A glutamate on an exposed strand of BolA, a DNA-binding transcriptional regulator from Acetobacteraceae, points toward the nanobody studied here and accepts its hydrogen bonds. The structures and outcomes that follow all come from computer prediction, and none from an assay.

The target's sequence is: MGKSQMRLNRMKKIVETALAPQEMAIEDESHRHAHHSAVKHAEIGGGETHYRMVIVSQKFMGMNRVQRSRLVHELLREEFTTGLHALALTLKTPEEYESLPKIRP

The starting nanobody is: QVQLAESGGGLVQPGGSLRLSCSASGGIESIYVMGWYRQAPGKQRELVASISLWSDDYTNYADSVKGRFTISRDNVEKRVYLEMNNLKPEDTAVYYCNARDPDYQYWGQGTQVTVSS

Predicted starting complex, target first:
Amino acid sequence: MGKSQMRLNRMKKIVETALAPQEMAIEDESHRHAHHSAVKHAEIGGGETHYRMVIVSQKFMGMNRVQRSRLVHELLREEFTTGLHALALTLKTPEEYESLPKIRP
Amino acid sequence: QVQLAESGGGLVQPGGSLRLSCSASGGIESIYVMGWYRQAPGKQRELVASISLWSDDYTNYADSVKGRFTISRDNVEKRVYLEMNNLKPEDTAVYYCNARDPDYQYWGQGTQVTVSS
């Protein structure tokens, strides 16, 4: 199993349990930052530090962008103590997801 | 501009199988999810299945197709497949490929699937 799997799998499980997402996508972007970052050596293995996430969940109803981001950061706060450095988040309700502008062929 | 090309539709008897394919081309770097919607005459378009193109492989299926349909992906080719088994007359519809980046959704032209004796 590669290095990029353990944190990803933990976060996937946490999000699935807490937010019951209608849609979810998680990308490990750590490789993009390993060459350009002053990342502390304390991050074991040198990876699993930077992720992008899209989460579509009814649980975001009634929340603004700051509230949604705070909720996700709270859910994943343990990961930040063990080497997670950054999350780029797109957090939508199902209604927002369904209403994305359409580009026709 | 992102373009989606579907193939694999056709006429099949109840209980039969079909495999749909969709490829994405153009400015596809931000596309993170692809999938299939369907629309029968007089009905609203509904999600059939979707799959994350990112590291996590997350999939979603409509209840009506669980256990019969399987979505899969080929990230090198930016292509997704829908294996449709044990087809029923109620699966008759135009099937549309859909892809999404964070800001937009993209649609194919659709491919007809007809399940009839």

Residues are numbered sequentially along each chain, without an antibody numbering scheme. That glutamate is the target's E23. The binder's CDR2 lies along the same strand, while its CDR3 meets the target's last helix and C-terminal tail. Every mutation is made in the binder, on the current lead, which at first is the starting design.

What happens with S55N in CDR2? Expected binding is about the same. The serine hydrogen-bonds to the target's E27, whereas asparagine rests against E27 and L8 and gains a backbone hydrogen bond with Q5. Both keep their bonds to the target's backbone at I26 and D28, so the trade seems even.

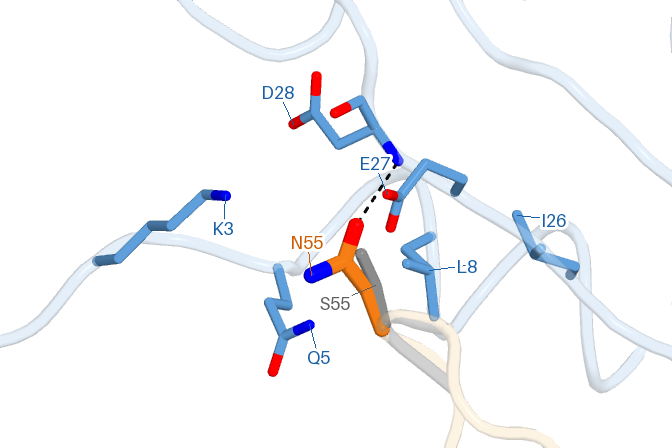
S55N, with the old side chain in gray, the new one in orange, and target residues including Q5, L8, I26 and E27 in blue. The close-ups each come from a single predicted structure, whose polar contacts are dashed; the text counts only contacts that most of the models share.

How does P102T+Y106V, in CDR3, fare? This variant is predicted to bind much like the lead. Threonine settles against the target's T90, which proline only grazes, while valine gives up most of the tyrosine's contact with the target's I103. The changes may offset each other, or neither may matter much.

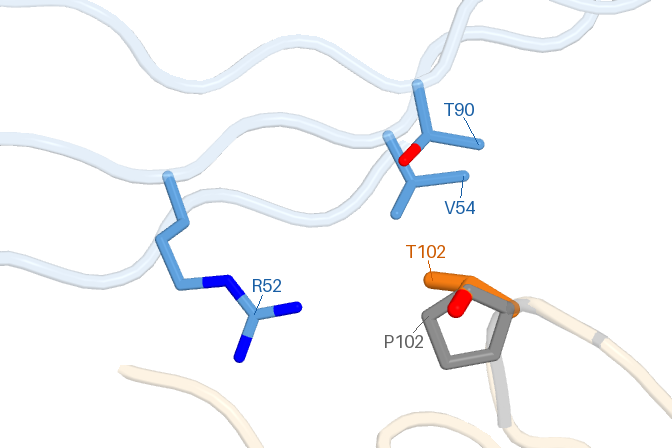
P102T beside the target's R52, V54 and T90.

What about S55M+Y104Q, in CDR2 and CDR3? It is expected to be a weaker binder. Methionine lies against the target's K12, M24 and A25, and the serine's hydrogen bonds to I26, E27 and D28 disappear. The binder's neighboring D56 also loses its backbone pairing with I26. Glutamine keeps the tyrosine's contact with the target's I103 but not P101. Disruption of CDR2 is a plausible cause, though this pair cannot establish it.

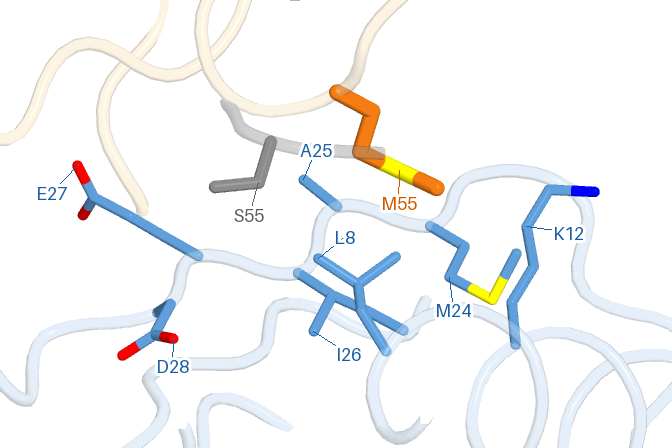
S55M with the target's K12 and the stretch from M24 to D28.

Does reversing a CDR3 charge with D103K matter? The prediction hardly moves. Aspartate and lysine alike only brush the target's L100 and P101, so the charge probably has no partner here.

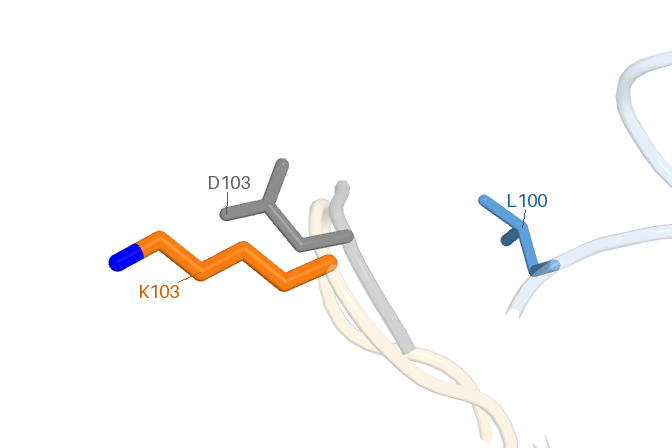
D103K near the target's L100.

Where does S55W+D101Y, again in CDR2 and CDR3, leave the design? A weaker binder is expected. Tryptophan keeps the backbone pairing with the target's I26 and reaches K3 and Q5, but rests against E27 and D28 without the serine's hydrogen bonds. Tyrosine, like the aspartate before it, scarcely meets the target's L100. Elsewhere, the binder's N60 and R100 each lose a hydrogen bond, to the target's E23 and Y97 respectively. Bulk at 55 may unsettle the fit, but the tyrosine could share the blame.

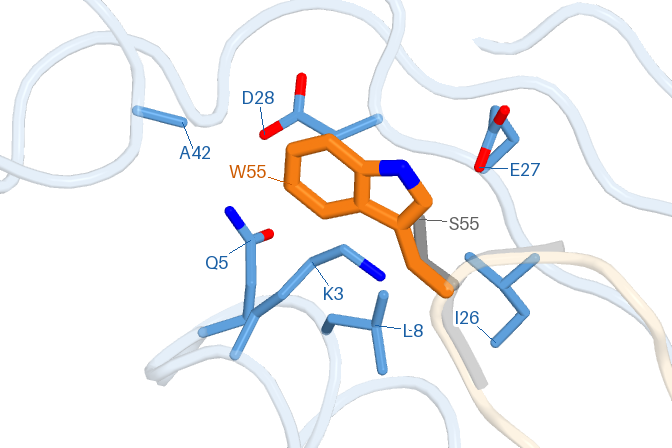
S55W among the target's K3, Q5, I26, E27 and D28.

What does Y104S do in CDR3? Modelled binding stays level. Serine still touches the target's I103 but loses P101, and the binder's N60 lets go of the target's E23. The tyrosine ring apparently contributes little.

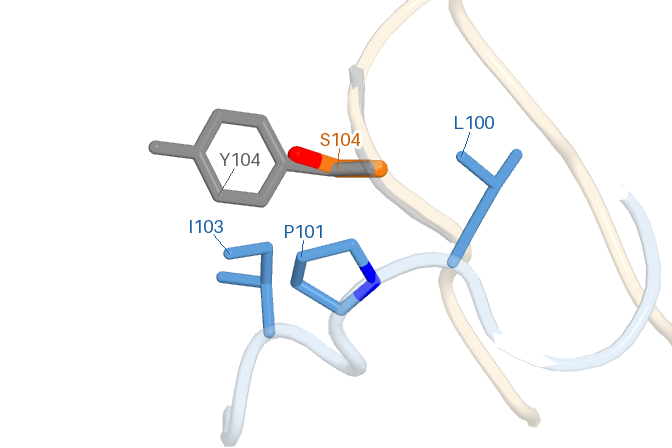
Y104S next to the target's L100, P101 and I103.

How about E29S+Y58F, in CDR1 and CDR2? This variant is expected to be a stronger binder, and it becomes the current lead. Position 29 has no lasting target contact before or after. At 58, removing the hydroxyl costs a hydrogen bond to the backbone of the target's P21, and the ring now lies along P21, Q22, E23 and M24. A plain ring may sit more snugly there, although removing a negative charge at 29 could also help.

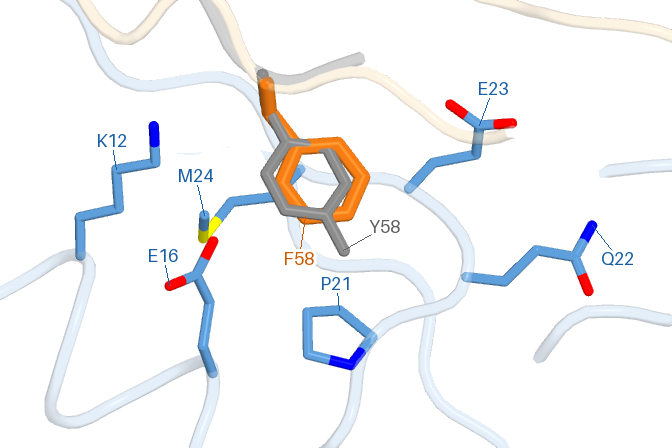
Y58F with the target's E16 and P21 through M24.

What comes of lengthening a CDR2 acid with D56E? Expected binding is essentially unchanged. Glutamate forms a salt bridge with the target's K12 and touches L8, but gives up the aspartate's contact with A25 and hydrogen bonds to I26. The new ion pair seems only to replace what is lost along the strand.

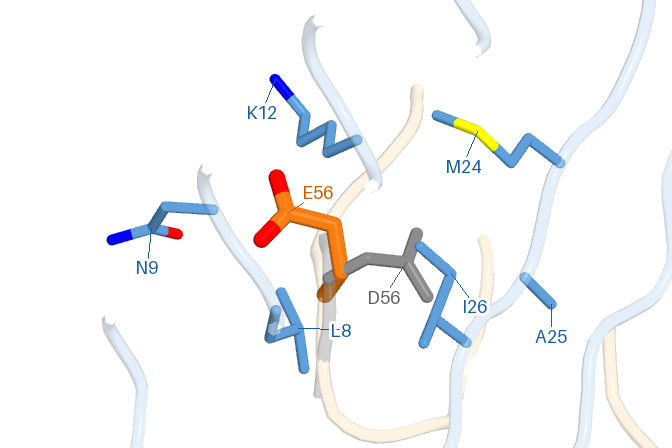
D56E with the target's L8, K12, A25 and I26.

And S55D+F58Y, both in CDR2? The variant is predicted to be on a par with the lead, which stays in place. Aspartate keeps the pairing with the target's I26 and hydrogen-bonds to the backbone of D28 instead of to E27. Tyrosine recovers its bond to the target's P21. Since the hydroxyl returns without a clear cost, the earlier gain cannot safely be assigned to Y58F alone.

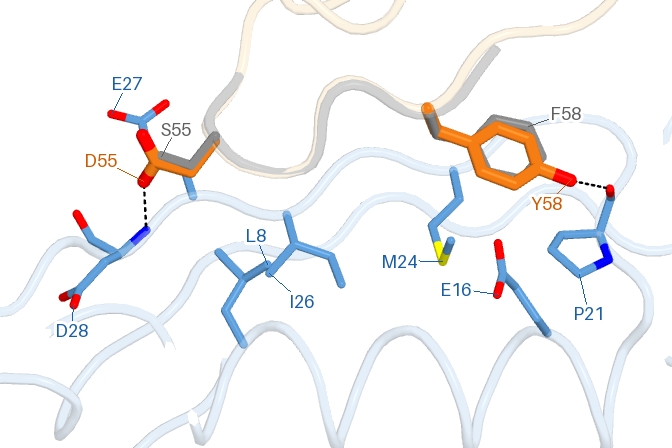
S55D+F58Y with target residues including E16, P21, I26 and D28.

What does F58A do to the design? It is expected to make a weaker binder. Phenylalanine covers the target from P21 to M24, while alanine only skims K12 and M24. The binder's S52 also loses contact with the target's A25, and its Y37 loses a hydrogen bond to the target's E98. This single mutation suggests that the ring's broad surface helps seat the nanobody.

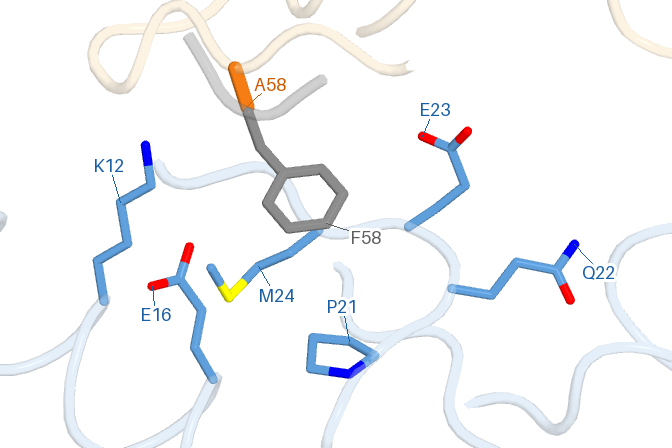
F58A facing the target's K12 and P21 through M24.

How does Y32D+F58D, in CDR1 and CDR2, turn out? A far weaker binder is expected, and the model cannot place it reliably on the target. In the lead, Y32 leans on the target's A25 and V54, and F58 covers the stretch around E23. Aspartates would remove both rings and bring negative charge to an already acidic strand. That is a likely explanation, but there are no dependable new contacts to check it against or to divide the blame.

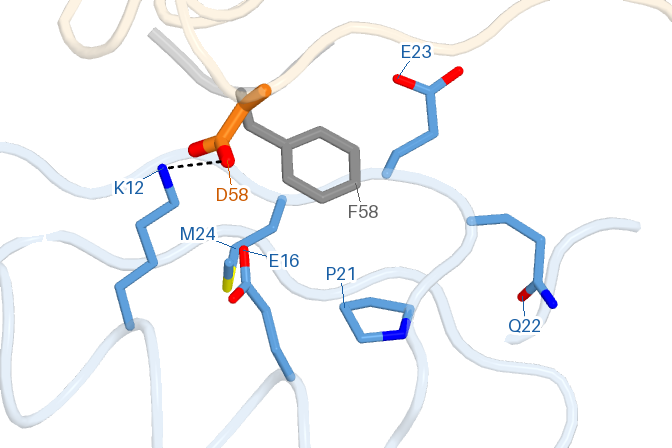
F58D with the target's E16 and P21 through M24.

Does Y104F shift anything? Predicted binding holds steady. Phenylalanine touches the target's P101 and I103 just as tyrosine does, so the hydroxyl seems dispensable.

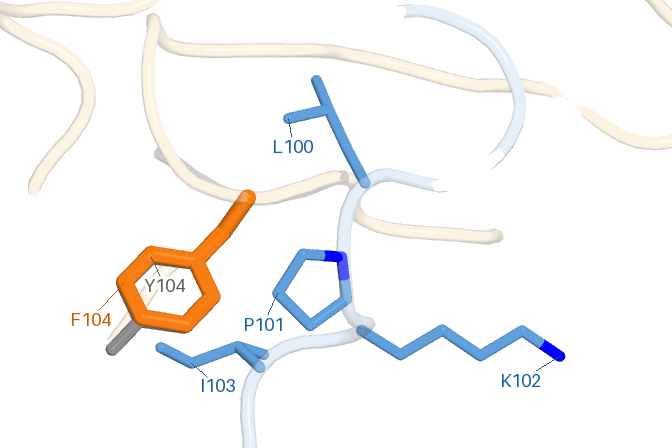
Y104F alongside the target's L100 through I103.

What follows from S50A in CDR2? The variant is expected to bind about as well as the lead. Alanine cannot make the serine's hydrogen bond to the target's E23 and has little contact with it. Water competes for exposed hydrogen bonds, which may explain why this one can be spared.

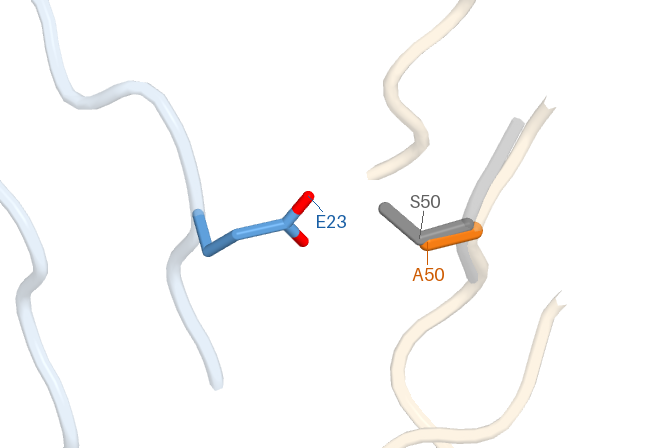
S50A near the target's E23.

What is the effect of V33I in CDR1? A stronger binder is expected, and this variant takes over as the current lead. Valine falls just short of firm contact with the target's E23 and Y97, whereas isoleucine, one carbon larger, presses against E23. Filling that gap appears to outweigh a hydrogen bond lost between the binder's R100 and the target's Y97.

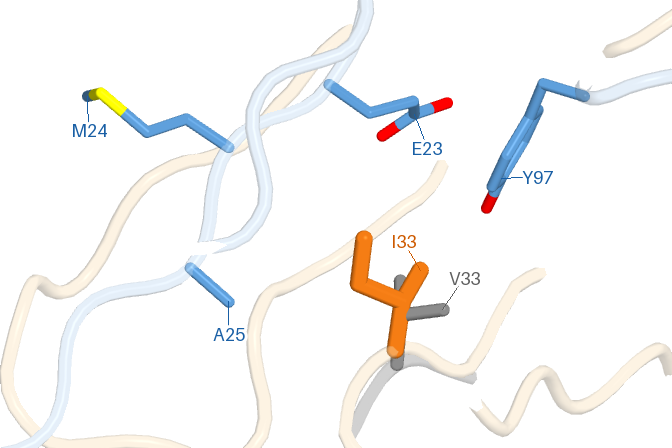
V33I with the target's E23, M24, A25 and Y97.

What if Y104G removes that CDR3 side chain altogether? Little changes in predicted binding. Glycine makes only glancing contact with the target's L100, P101 and I103. With serine and phenylalanine also tolerated, this position looks permissive, which points to S55M as the likelier liability in S55M+Y104Q.

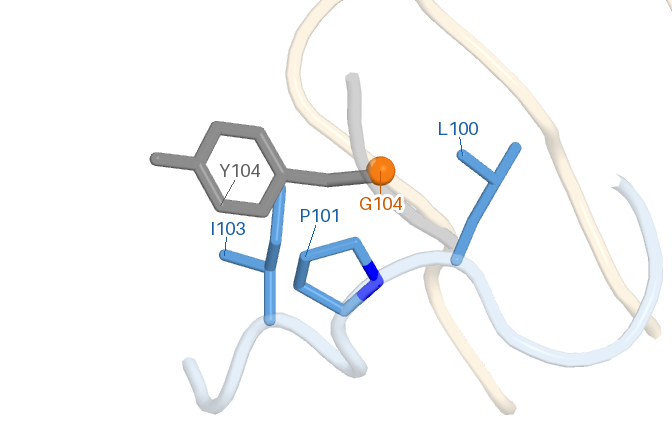
Y104G by the target's L100, P101 and I103.

How does D103E compare? It is expected to be neither a stronger nor a weaker binder. Glutamate stays at the fringe of the target's L100 and P101, just as aspartate and lysine do.

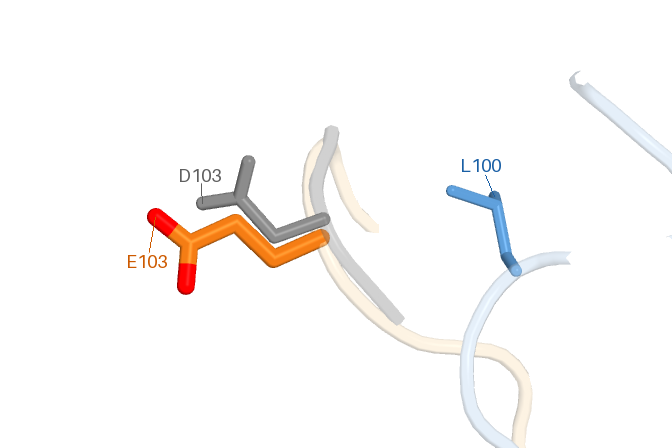
D103E close to the target's L100.

What does P102D bring to CDR3? The variant is expected to be a stronger binder and becomes the current lead. Proline makes only faint contact with the target's K92 and L100. Aspartate forms a salt bridge with the target's R52, hydrogen-bonds to T90 and gains a backbone hydrogen bond with K92. The binder's S55 loses its pairing with the target's I26, but the new polar network apparently more than compensates. Threonine also reached T90, without a gain in its paired variant, which suggests that the negative charge matters.

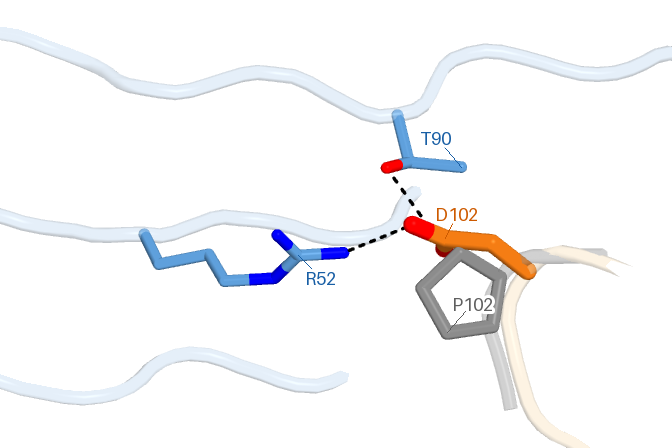
P102D with the target's R52 and T90.

The best design overall carries E29S+V33I+Y58F+P102D. It is expected to be a far stronger binder than the starting design, and its interface is modelled with confidence.

Its sequence is: QVQLAESGGGLVQPGGSLRLSCSASGGISSIYIMGWYRQAPGKQRELVASISLWSDDFTNYADSVKGRFTISRDNVEKRVYLEMNNLKPEDTAVYYCNARDDDYQYWGQGTQVTVSS

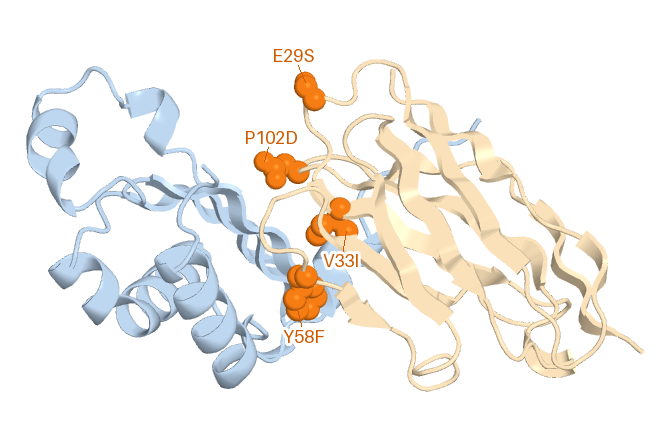
The whole final complex, with the target in pale blue, the binder in pale orange and the side chains that differ from the start as orange spheres.

For this target, the predictions favor a binder that covers the exposed strand with nonpolar side chains and answers the nearby basic patch with an acid. That means an aromatic ring at binder position 58 over the target's P21 to M24, isoleucine at 33 against the target's E23, and aspartate at 102 facing the target's R52 and T90. Position 55 appears to suit small polar residues, and 56 accepts either acid near the target's K12.

The binder's W54 lies across the target's A25 to E27, R52 and V54, while its R100, Q105 and W107 hold the last helix and tail. These were never mutated, so their importance is inferred from contacts alone. Binder positions 103 and 104 look free to vary, and 50 tolerates alanine.

The predictions argue against shrinking 58 to alanine and, most strongly, against aspartates at 32 and 58 together. They also disfavor large hydrophobic residues at 55, though these were seen only alongside other mutations.